Designing a minibinder against a Lysobacter host attachment protein

How does a small protein grip a surface that mixes exposed hydrocarbon with a crowd of negative charges? This site on the host attachment protein from Lysobacter offers strands, a small nonpolar patch and a helix lined with glutamates. A partner has to cover the nonpolar atoms while leaving the carboxylates either in water or suitably paired.

The target sequence is: MKTWILVADEAHARLFESERLDGELSEVADFVHPEAHHADRGHRDRLPRAHQSVGSARHGIEPRTSTEEKVTREFAAELSEFLNEARVAHRYDHLVLMAAPAFLGSVRSELDPQVARMVTHALDKQITDASVDRIRDELRHLH

The starting binder, 70 residues long, is: SLEEKHDEFAKKALEELKKKGASPAMIEEAQEFFPALRERIKQLGSETFSEELIEKTIENKVRYLERKYR

Predicted starting complex, target first:
């Protein structure tokens, strides 16, 4: 039985495989999300500054997804696509998610439903740069 | 070094994308990804990265970009 452990935040994700809950973790993938450099370029569409104080936001106001939110959603979608491809290839049986709080919601919302059903635990942990031993310690607490 | 191997894999990946006619947006995204990965390799070192993991990481990103910009 193979469990995959995704440890992620908005900038980076690390993916580990474990065959036993108290066993070794093997790193199977690493993901890097460039900082909001693309978002800065999209910033050239910053034209309306006179209307930010509210008022009638009903019509004529462009619905804004923040540039940061769009970039974060794209990263979550990238991770979801990889996890679904690996599910189809039978690379894991269970999935544990550890992610910074805001990013955990984005990842869960982007998961294919069949991948989401394989998630056994989802933890608000911002430990993407932590040692493998620290990550293993967190896994022990799941029992 | 792991950074040198990254640079070799990144150069090859970028050349292949250009040969396949990758759009300017796709190339731009790849060109932002490679320095970011290089910085992570520097930060985390050989306790996290191996030549194989770096190559797989780049291959995974290229496949993702090819699907995104199809």
């Amino acid at each position: 039985m193979k469990t995959w452990i995704l440890v992620a935040d908005e900038a980076h994700a690390r993916l580990f495989e474990s065959e036993r809950l108290d066993g070794e973790l093997s790193e199977v993938a690493d993901f890097v999300h460039p900082e909001a450099h693309h978002a800065d370029r999209g910033h050239r569409d910053r034209l309306p500054r006179a209307h930010q104080s509210v008022g009638s936001a009903r019509h004529g106001i462009e619905p804004r997804t923040s540039t940061e939110e769009k970039v974060t959603r794209e990263f979550a979608a990238e991770l979801s696509e990889f996890l679904n491809e690996a599910r189809v290839a039978h690379r894991y049986d269970h999935l544990v998610l550890m992610a910074a709080p805001a990013f955990l919601g984005s990842v869960r919302s982007e998961l294919d439903p069949q991948v989401a059903r394989m998630v056994t635990h989802a933890l608000d942990k911002q430990i993407t740069d932590a040692s493998v031993d620290r990550i293993r310690d967190e896994l022990r607490h799941l029992h | 070094s792991l950074e040198e191997k990254h640079d070799e894999f990144a150069k090859k990946a970028l050349e292949e994308l250009k040969k396949k006619g990758a759009s300017p947006a796709m190339i731009e995204e790849a060109q932002e990804f490679f320095p970011a990965l290089r910085e992570r390799i520097k930060q985390l070192g050989s306790e996290t990265f191996s030549e194989e993991l770096i190559e797989k990481t780049i291959e995974n990103k290229v496949r993702y970009l090819e699907r995104k910009y199809r």

At the outset, the binder's second helix lies across target His12, Val32, Pro34 and His38, while its third runs from the strand bearing target Glu27 to the acidic helix. Every structure here is computed, and every judgment about binding comes from a prediction rather than a measurement. Each design is made from, and compared with, the best design so far.

1. Q: Does F33H make the binder–target association less stable? A: Yes, the predicted association becomes less stable. Binder Phe33, in the second helix, only grazes target Val32 and Pro34. The more polar histidine finds no lasting contact, and the binder settles in a different orientation. The phenyl ring may therefore help position the binder despite its light touch. Phe33 stays.

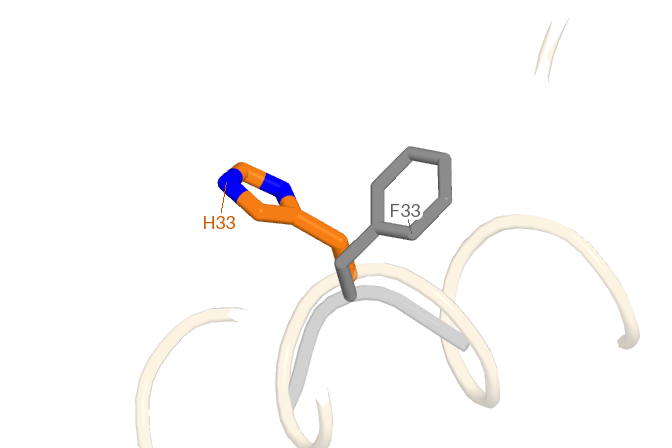
F33H, with the old binder laid onto the new pose, the old side chain gray and the new one orange; target residues, blue in other close-ups, are too distant to be drawn. The close-ups each come from a single predicted structure, whose polar contacts are dashed; the discussion ignores those that don't recur across predictions.

2. Q: Does R40Q leave binding intact? A: No, it impairs predicted binding. Binder Arg40, in the second helix, rests against target His12 and Val32, hydrogen-bonds to that histidine and forms a salt bridge with target Asp129. Glutamine keeps only the Val32 contact. The binder also shifts, and its Glu32 loses a hydrogen bond to target His38, so the cost may reflect the whole rearrangement. Arg40 stays.

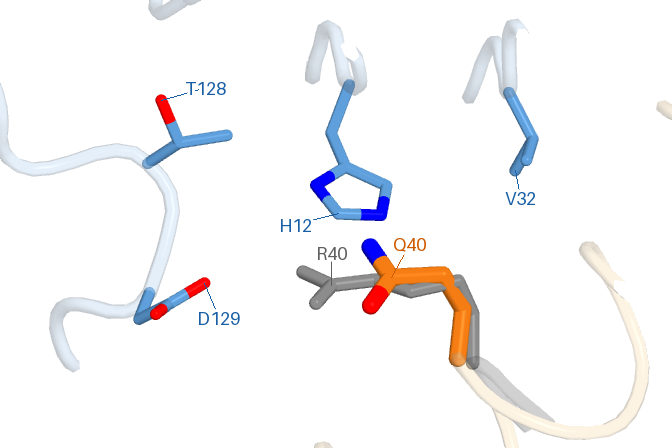
R40Q beside target His12, Val32, Thr128 and Asp129.

3. Q: After F33R, does the binder attach better than before? A: No, it is predicted to attach far less well. The binder can no longer be placed reliably, so there are no new contacts to interpret. Plausibly, a long, charged side chain is ill suited to the spot where phenylalanine brushes nonpolar target Val32 and Pro34. The substitution is dropped.

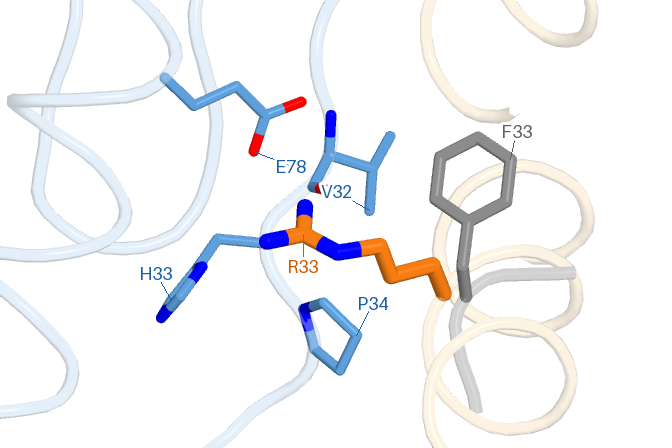
F33R laid onto the earlier design's pose, with target Val32, His33, Pro34 and Glu78.

4. Q: What's the verdict on R40L? A: Neutral, with predicted binding about the same. Leucine leans on target His12 but gives up arginine's hydrogen bond, its salt bridge and its contact with target Val32. Binder Phe33 now settles against that valine. Nonpolar contact may offset the missing polar bonds in this setting. With nothing gained, the starting design remains the best design so far.

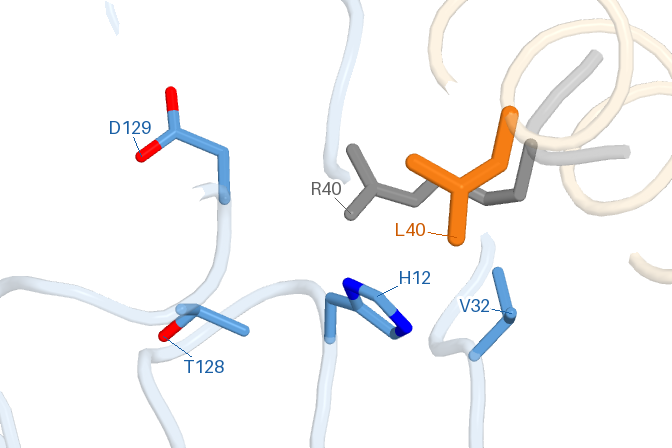
R40L beside target His12, Val32, Thr128 and Asp129.

5. Q: Does Y64K reduce how well the binder holds on? A: Yes, the modelled hold is greatly reduced. Binder Tyr64, in the third helix, lies against target Glu78 and Glu81. Lysine still touches Glu78 and gains a salt bridge to target Glu74, but leaves Glu81. Binder Lys61 loses its bridge to Glu78, and binder Glu32 its bond to target His38. A ring may fit here better than another cation competing for the same carboxylates. Tyr64 stays.

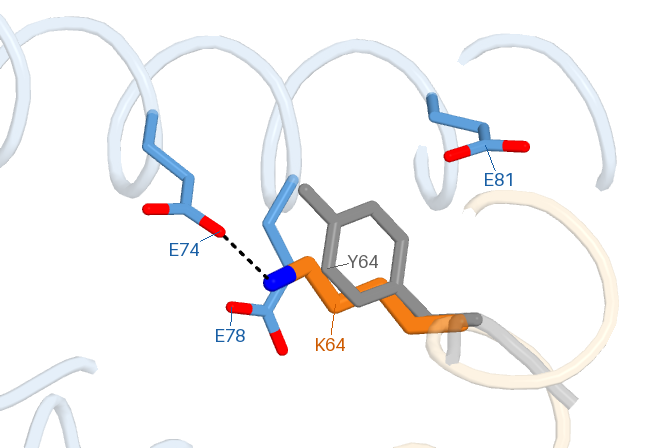
Y64K among target Glu74, Glu78 and Glu81.

6. Q: Do F33Q and R63K together make the association less stable? A: Yes, computed stability falls. Binder Gln33 meets target Pro34 and hydrogen-bonds to target His33, while binder position 63 has no consistent contact before or after. Binder Lys61 gains a bond to the backbone of target Val32, but binder Glu32 and Tyr64 both lose contacts. Removing the phenyl ring is a plausible cause, though the pair cannot be separated. Neither is kept.

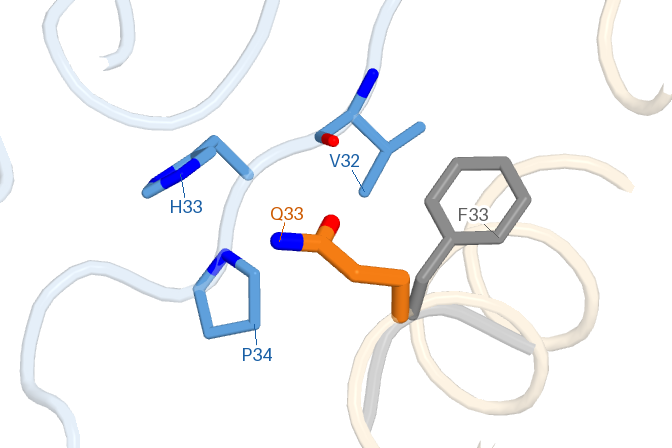
F33Q beside target Val32, His33 and Pro34.

7. Q: Does R63E leave binding intact? A: Yes, predicted binding is essentially untouched. Neither arginine nor glutamate at this third-helix position engages the target steadily, and contacts elsewhere show both gains and losses. Even a charge reversal seems tolerable near an acidic surface when the side chain has no partner there. The substitution is not carried forward.

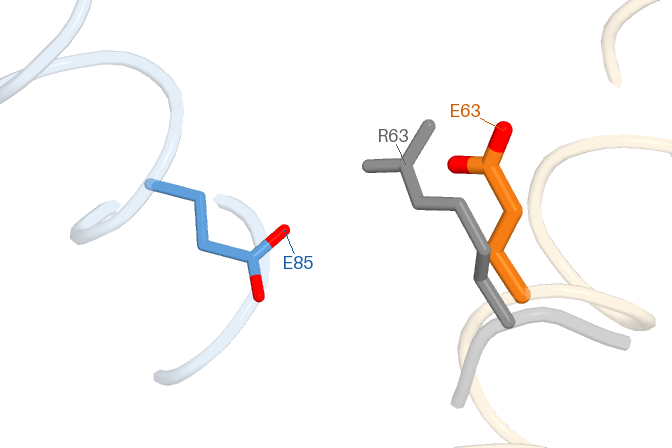
R63E with target Glu85.

8. Q: Does the binder attach better after F33M? A: No, it is expected to attach less well. Methionine sits against target Val32, which phenylalanine only skims, so the contacts do not explain the loss. Perhaps the rigid ring supports the binder's own shape in a way that a flexible chain cannot. Phe33 stays.

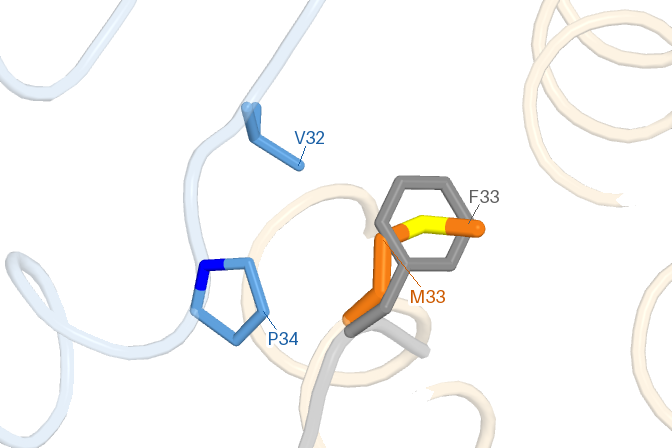
F33M beside target Val32 and Pro34.

9. Q: What's the verdict on L53V? A: Unfavourable, with weaker predicted binding. Binder Leu53, in the third helix, spans Glu27 and Ala29 on a target strand, whereas the shorter valine reaches only Glu27. New contacts elsewhere, including a bond from binder Thr57 to the backbone of target Asp30, do not compensate. Leucine's shape probably suits this spot, and valine is also less comfortable in helices. Leu53 stays.

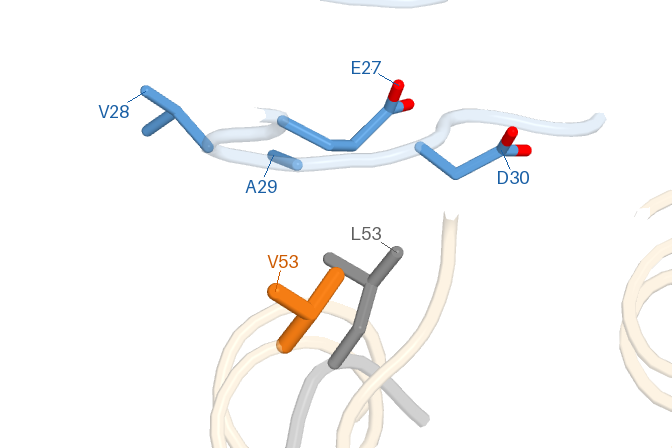
L53V against target Glu27, Val28, Ala29 and Asp30.

10. Q: Do E28K and L37I loosen the binder's hold? A: No, the predicted hold is about the same. Both lie in the second helix. Binder position 28 has no regular partner with either charge, and isoleucine at 37 covers target Val32 as leucine does. Binder Ala36 trades target Pro34 for Val32. Similar nonpolar coverage may explain the similar result, and neither substitution is kept.

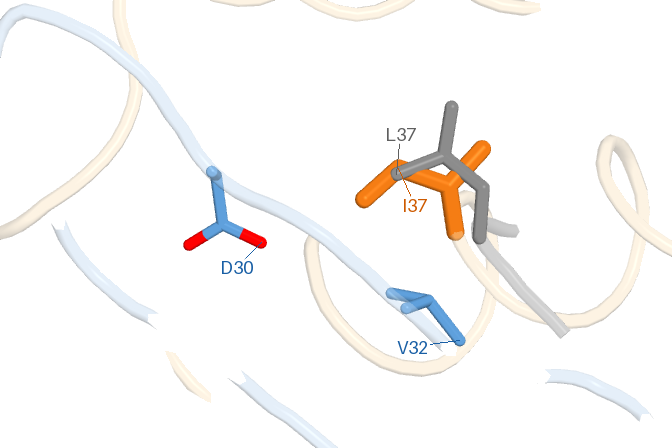
L37I beside target Asp30 and Val32.

11. Q: Does R67I make the association less stable? A: Yes, it is predicted to be far less stable. Binder Arg67, in the third helix, forms salt bridges with target Glu81 and Glu85. With isoleucine, no trustworthy arrangement of the complex emerges. A short hydrocarbon cannot pair with carboxylates, which suggests that those bridges anchor this end of the binder. Arg67 stays.

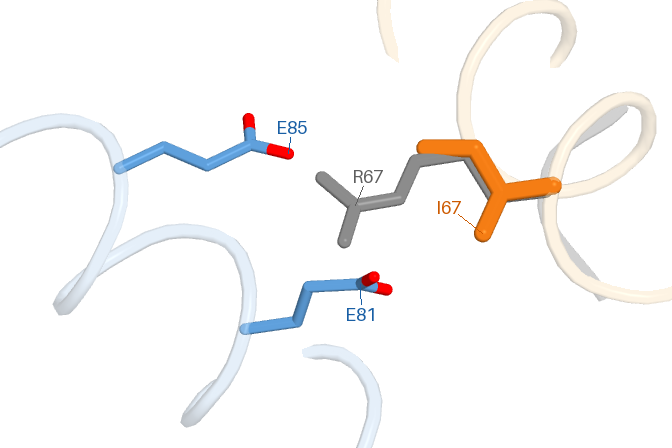
R67I laid onto the earlier design's pose, with target Glu81 and Glu85.

12. Q: Do E32L and Y64H leave binding intact? A: Yes, and they improve predicted binding. Binder Leu32 gives up glutamate's contacts with target His38 but still meets target Pro34, a natural match for hydrocarbon. Binder His64 keeps a ring against target Glu78 and hydrogen-bonds to Glu81, while binder Phe33 closes onto target Val32. Either substitution, or both, could be responsible. The pair enters the best design so far.

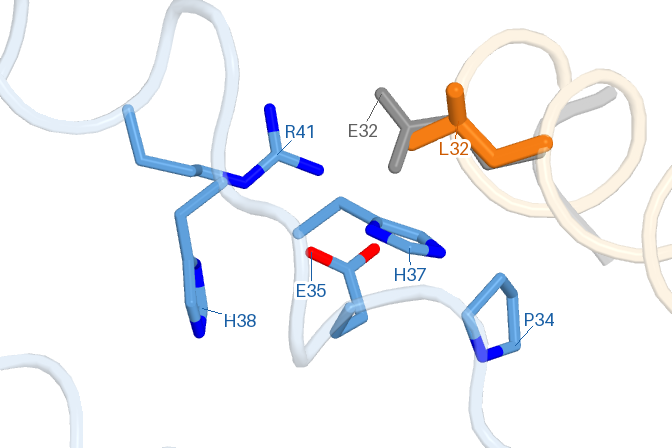
E32L near target Pro34, Glu35, His37, His38 and Arg41.

13. Q: After E29S, does the binder attach better than before? A: Yes, it is predicted to attach better. Binder Glu29, in the second helix, presses against target Glu35, putting like charges together. Neutral serine hydrogen-bonds to that glutamate instead, and relief of the repulsion is a likely reason for the gain. Binder Leu32 also reaches target His38, although binder Arg40 loses its hydrogen bond to target His12. Ser29 is carried forward.

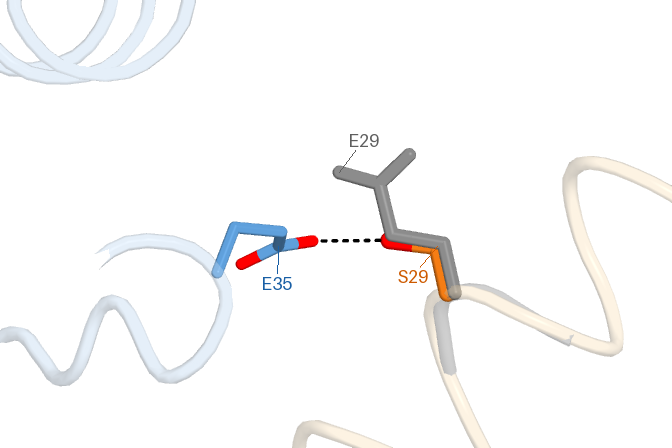
E29S beside target Glu35.

14. Q: What's the verdict on R40L in this new background? A: Unfavourable, with much weaker predicted binding. Here binder Arg40 touches target His12 and Val32, bonds to the backbone of Thr128 and pairs with Asp129. Leucine retains only the His12 contact. Hydrogen bonds also vanish from binder Ser29, Gln43 and Thr48 to target Glu35, Asp129 and Arg14, respectively. The same substitution is neutral in design 4, so arginine now appears to support a wider polar network. It stays.

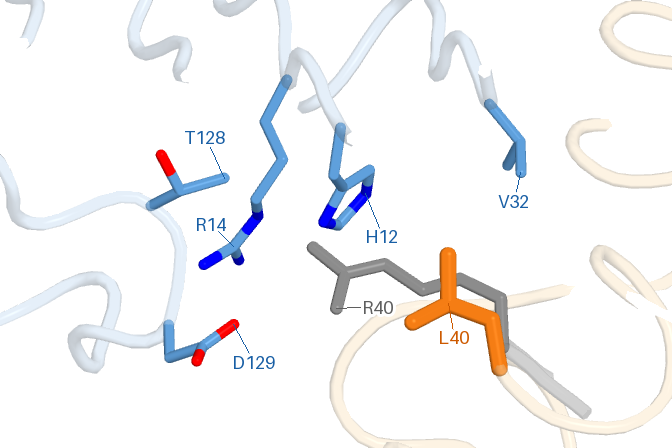
R40L among target His12, Arg14, Val32, Thr128 and Asp129.

15. Q: Do L32E and R40N reduce the binder's hold? A: Yes, the computed hold drops sharply. Binder Glu32 keeps target Pro34, loses His38 and brings its charge close to Glu35. Binder Asn40 touches and hydrogen-bonds to target His12, but the links to target Val32, Thr128 and Asp129 go, as does binder Gln43's bond to Asp129. Repulsion and lost pairing may both contribute, in unknown shares. Both substitutions are dropped.

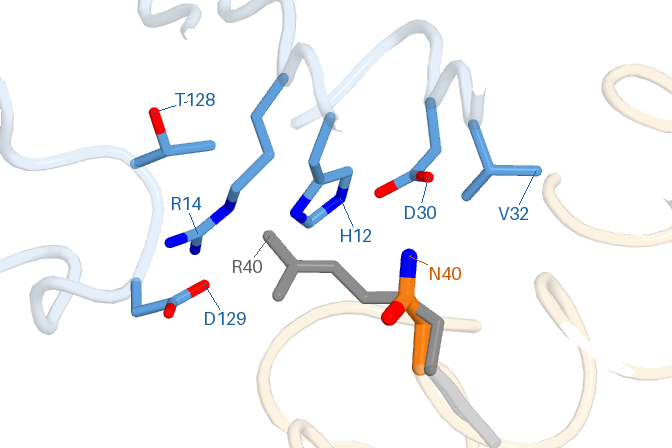
R40N among target His12, Arg14, Asp30, Val32, Thr128 and Asp129.

16. Q: Does Q43R make the association less stable? A: No, predicted stability is about the same. At this second-helix position, a hydrogen bond to target Asp129 becomes a salt bridge. Binder Arg40 meanwhile gains a bridge to target Asp30 but lets go of target Val32 and the Thr128 backbone. The gains and losses seem to cancel, and Gln43 stays.

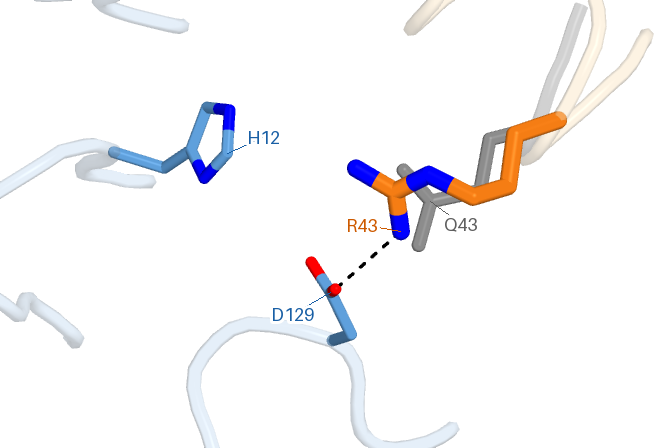
Q43R beside target His12 and Asp129.

17. Q: Does T57A leave binding intact? A: Yes, and predicted binding improves. Threonine and alanine at this third-helix position both just brush target Asp30. Binder Leu53 gains contact with target Val28, while binder Ser29 loses its bond to target Glu35. The direct contacts explain little, but alanine is smaller and favours helices, so it may help this helix seat against the strand. Ala57 is carried forward.

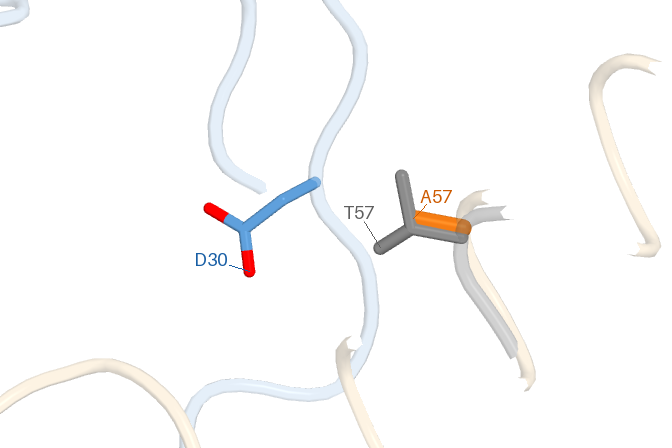
T57A beside target Asp30.

18. Q: Does the binder attach better after L53Y? A: No, it is predicted to attach far less well. Binder Leu53 rests on target Glu27 and Val28. Tyrosine extends that footprint to Ala29 and Asp30 and bonds to the Ala29 backbone, while binder Gln43 loses its bond to target Asp129. The richer local contacts do not account for the decline; possibly the bulky ring disturbs the fit elsewhere. Leu53 stays.

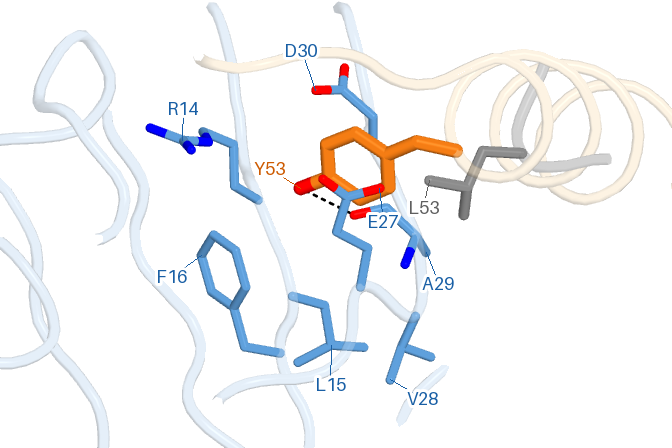
L53Y with target Arg14, Leu15, Phe16 and Glu27 through Asp30.

The overall best is design 17, which carries E29S, E32L, T57A and Y64H. Its interface is modelled with confidence, and it is predicted to bind far better than the starting design.

Its sequence is: SLEEKHDEFAKKALEELKKKGASPAMIESAQLFFPALRERIKQLGSETFSEELIEKAIENKVRHLERKYR

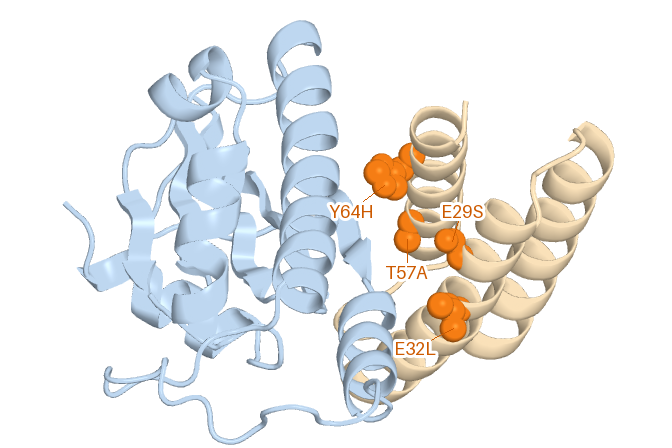
The whole final complex, with the target pale blue, the binder pale orange and the side chains that differ from the start as orange spheres.

What, then, does this target want? Over target Val32 and Pro34, the predictions favour a nonpolar face made of binder Leu32, Phe33, Ala36 and Leu37, with phenylalanine preferred to every replacement tried at 33. Beside target Glu35, they favour a small neutral residue at binder position 29. Along the target strand, they prefer leucine at binder position 53 and alanine at 57.

Around that face, the predictions favour well-placed polar partners. Binder Arg40 and Gln43 meet target Asp129, and the arginine becomes much harder to replace in the improved interface. On the acidic helix, binder Arg67 pairs with target Glu81 and Glu85, and a ring at binder position 64 lies against target Glu78. Binder Lys61 and Lys68 add salt bridges, though neither is tested by substitution.

The predictions argue against acid next to target Glu35, against a shorter or much bulkier side chain at binder position 53, and against trading the binder's Arg67 for hydrocarbon or its ring at 64 for lysine. On this surface, an extra salt bridge or hydrogen bond is expected to help only if the surrounding fit survives.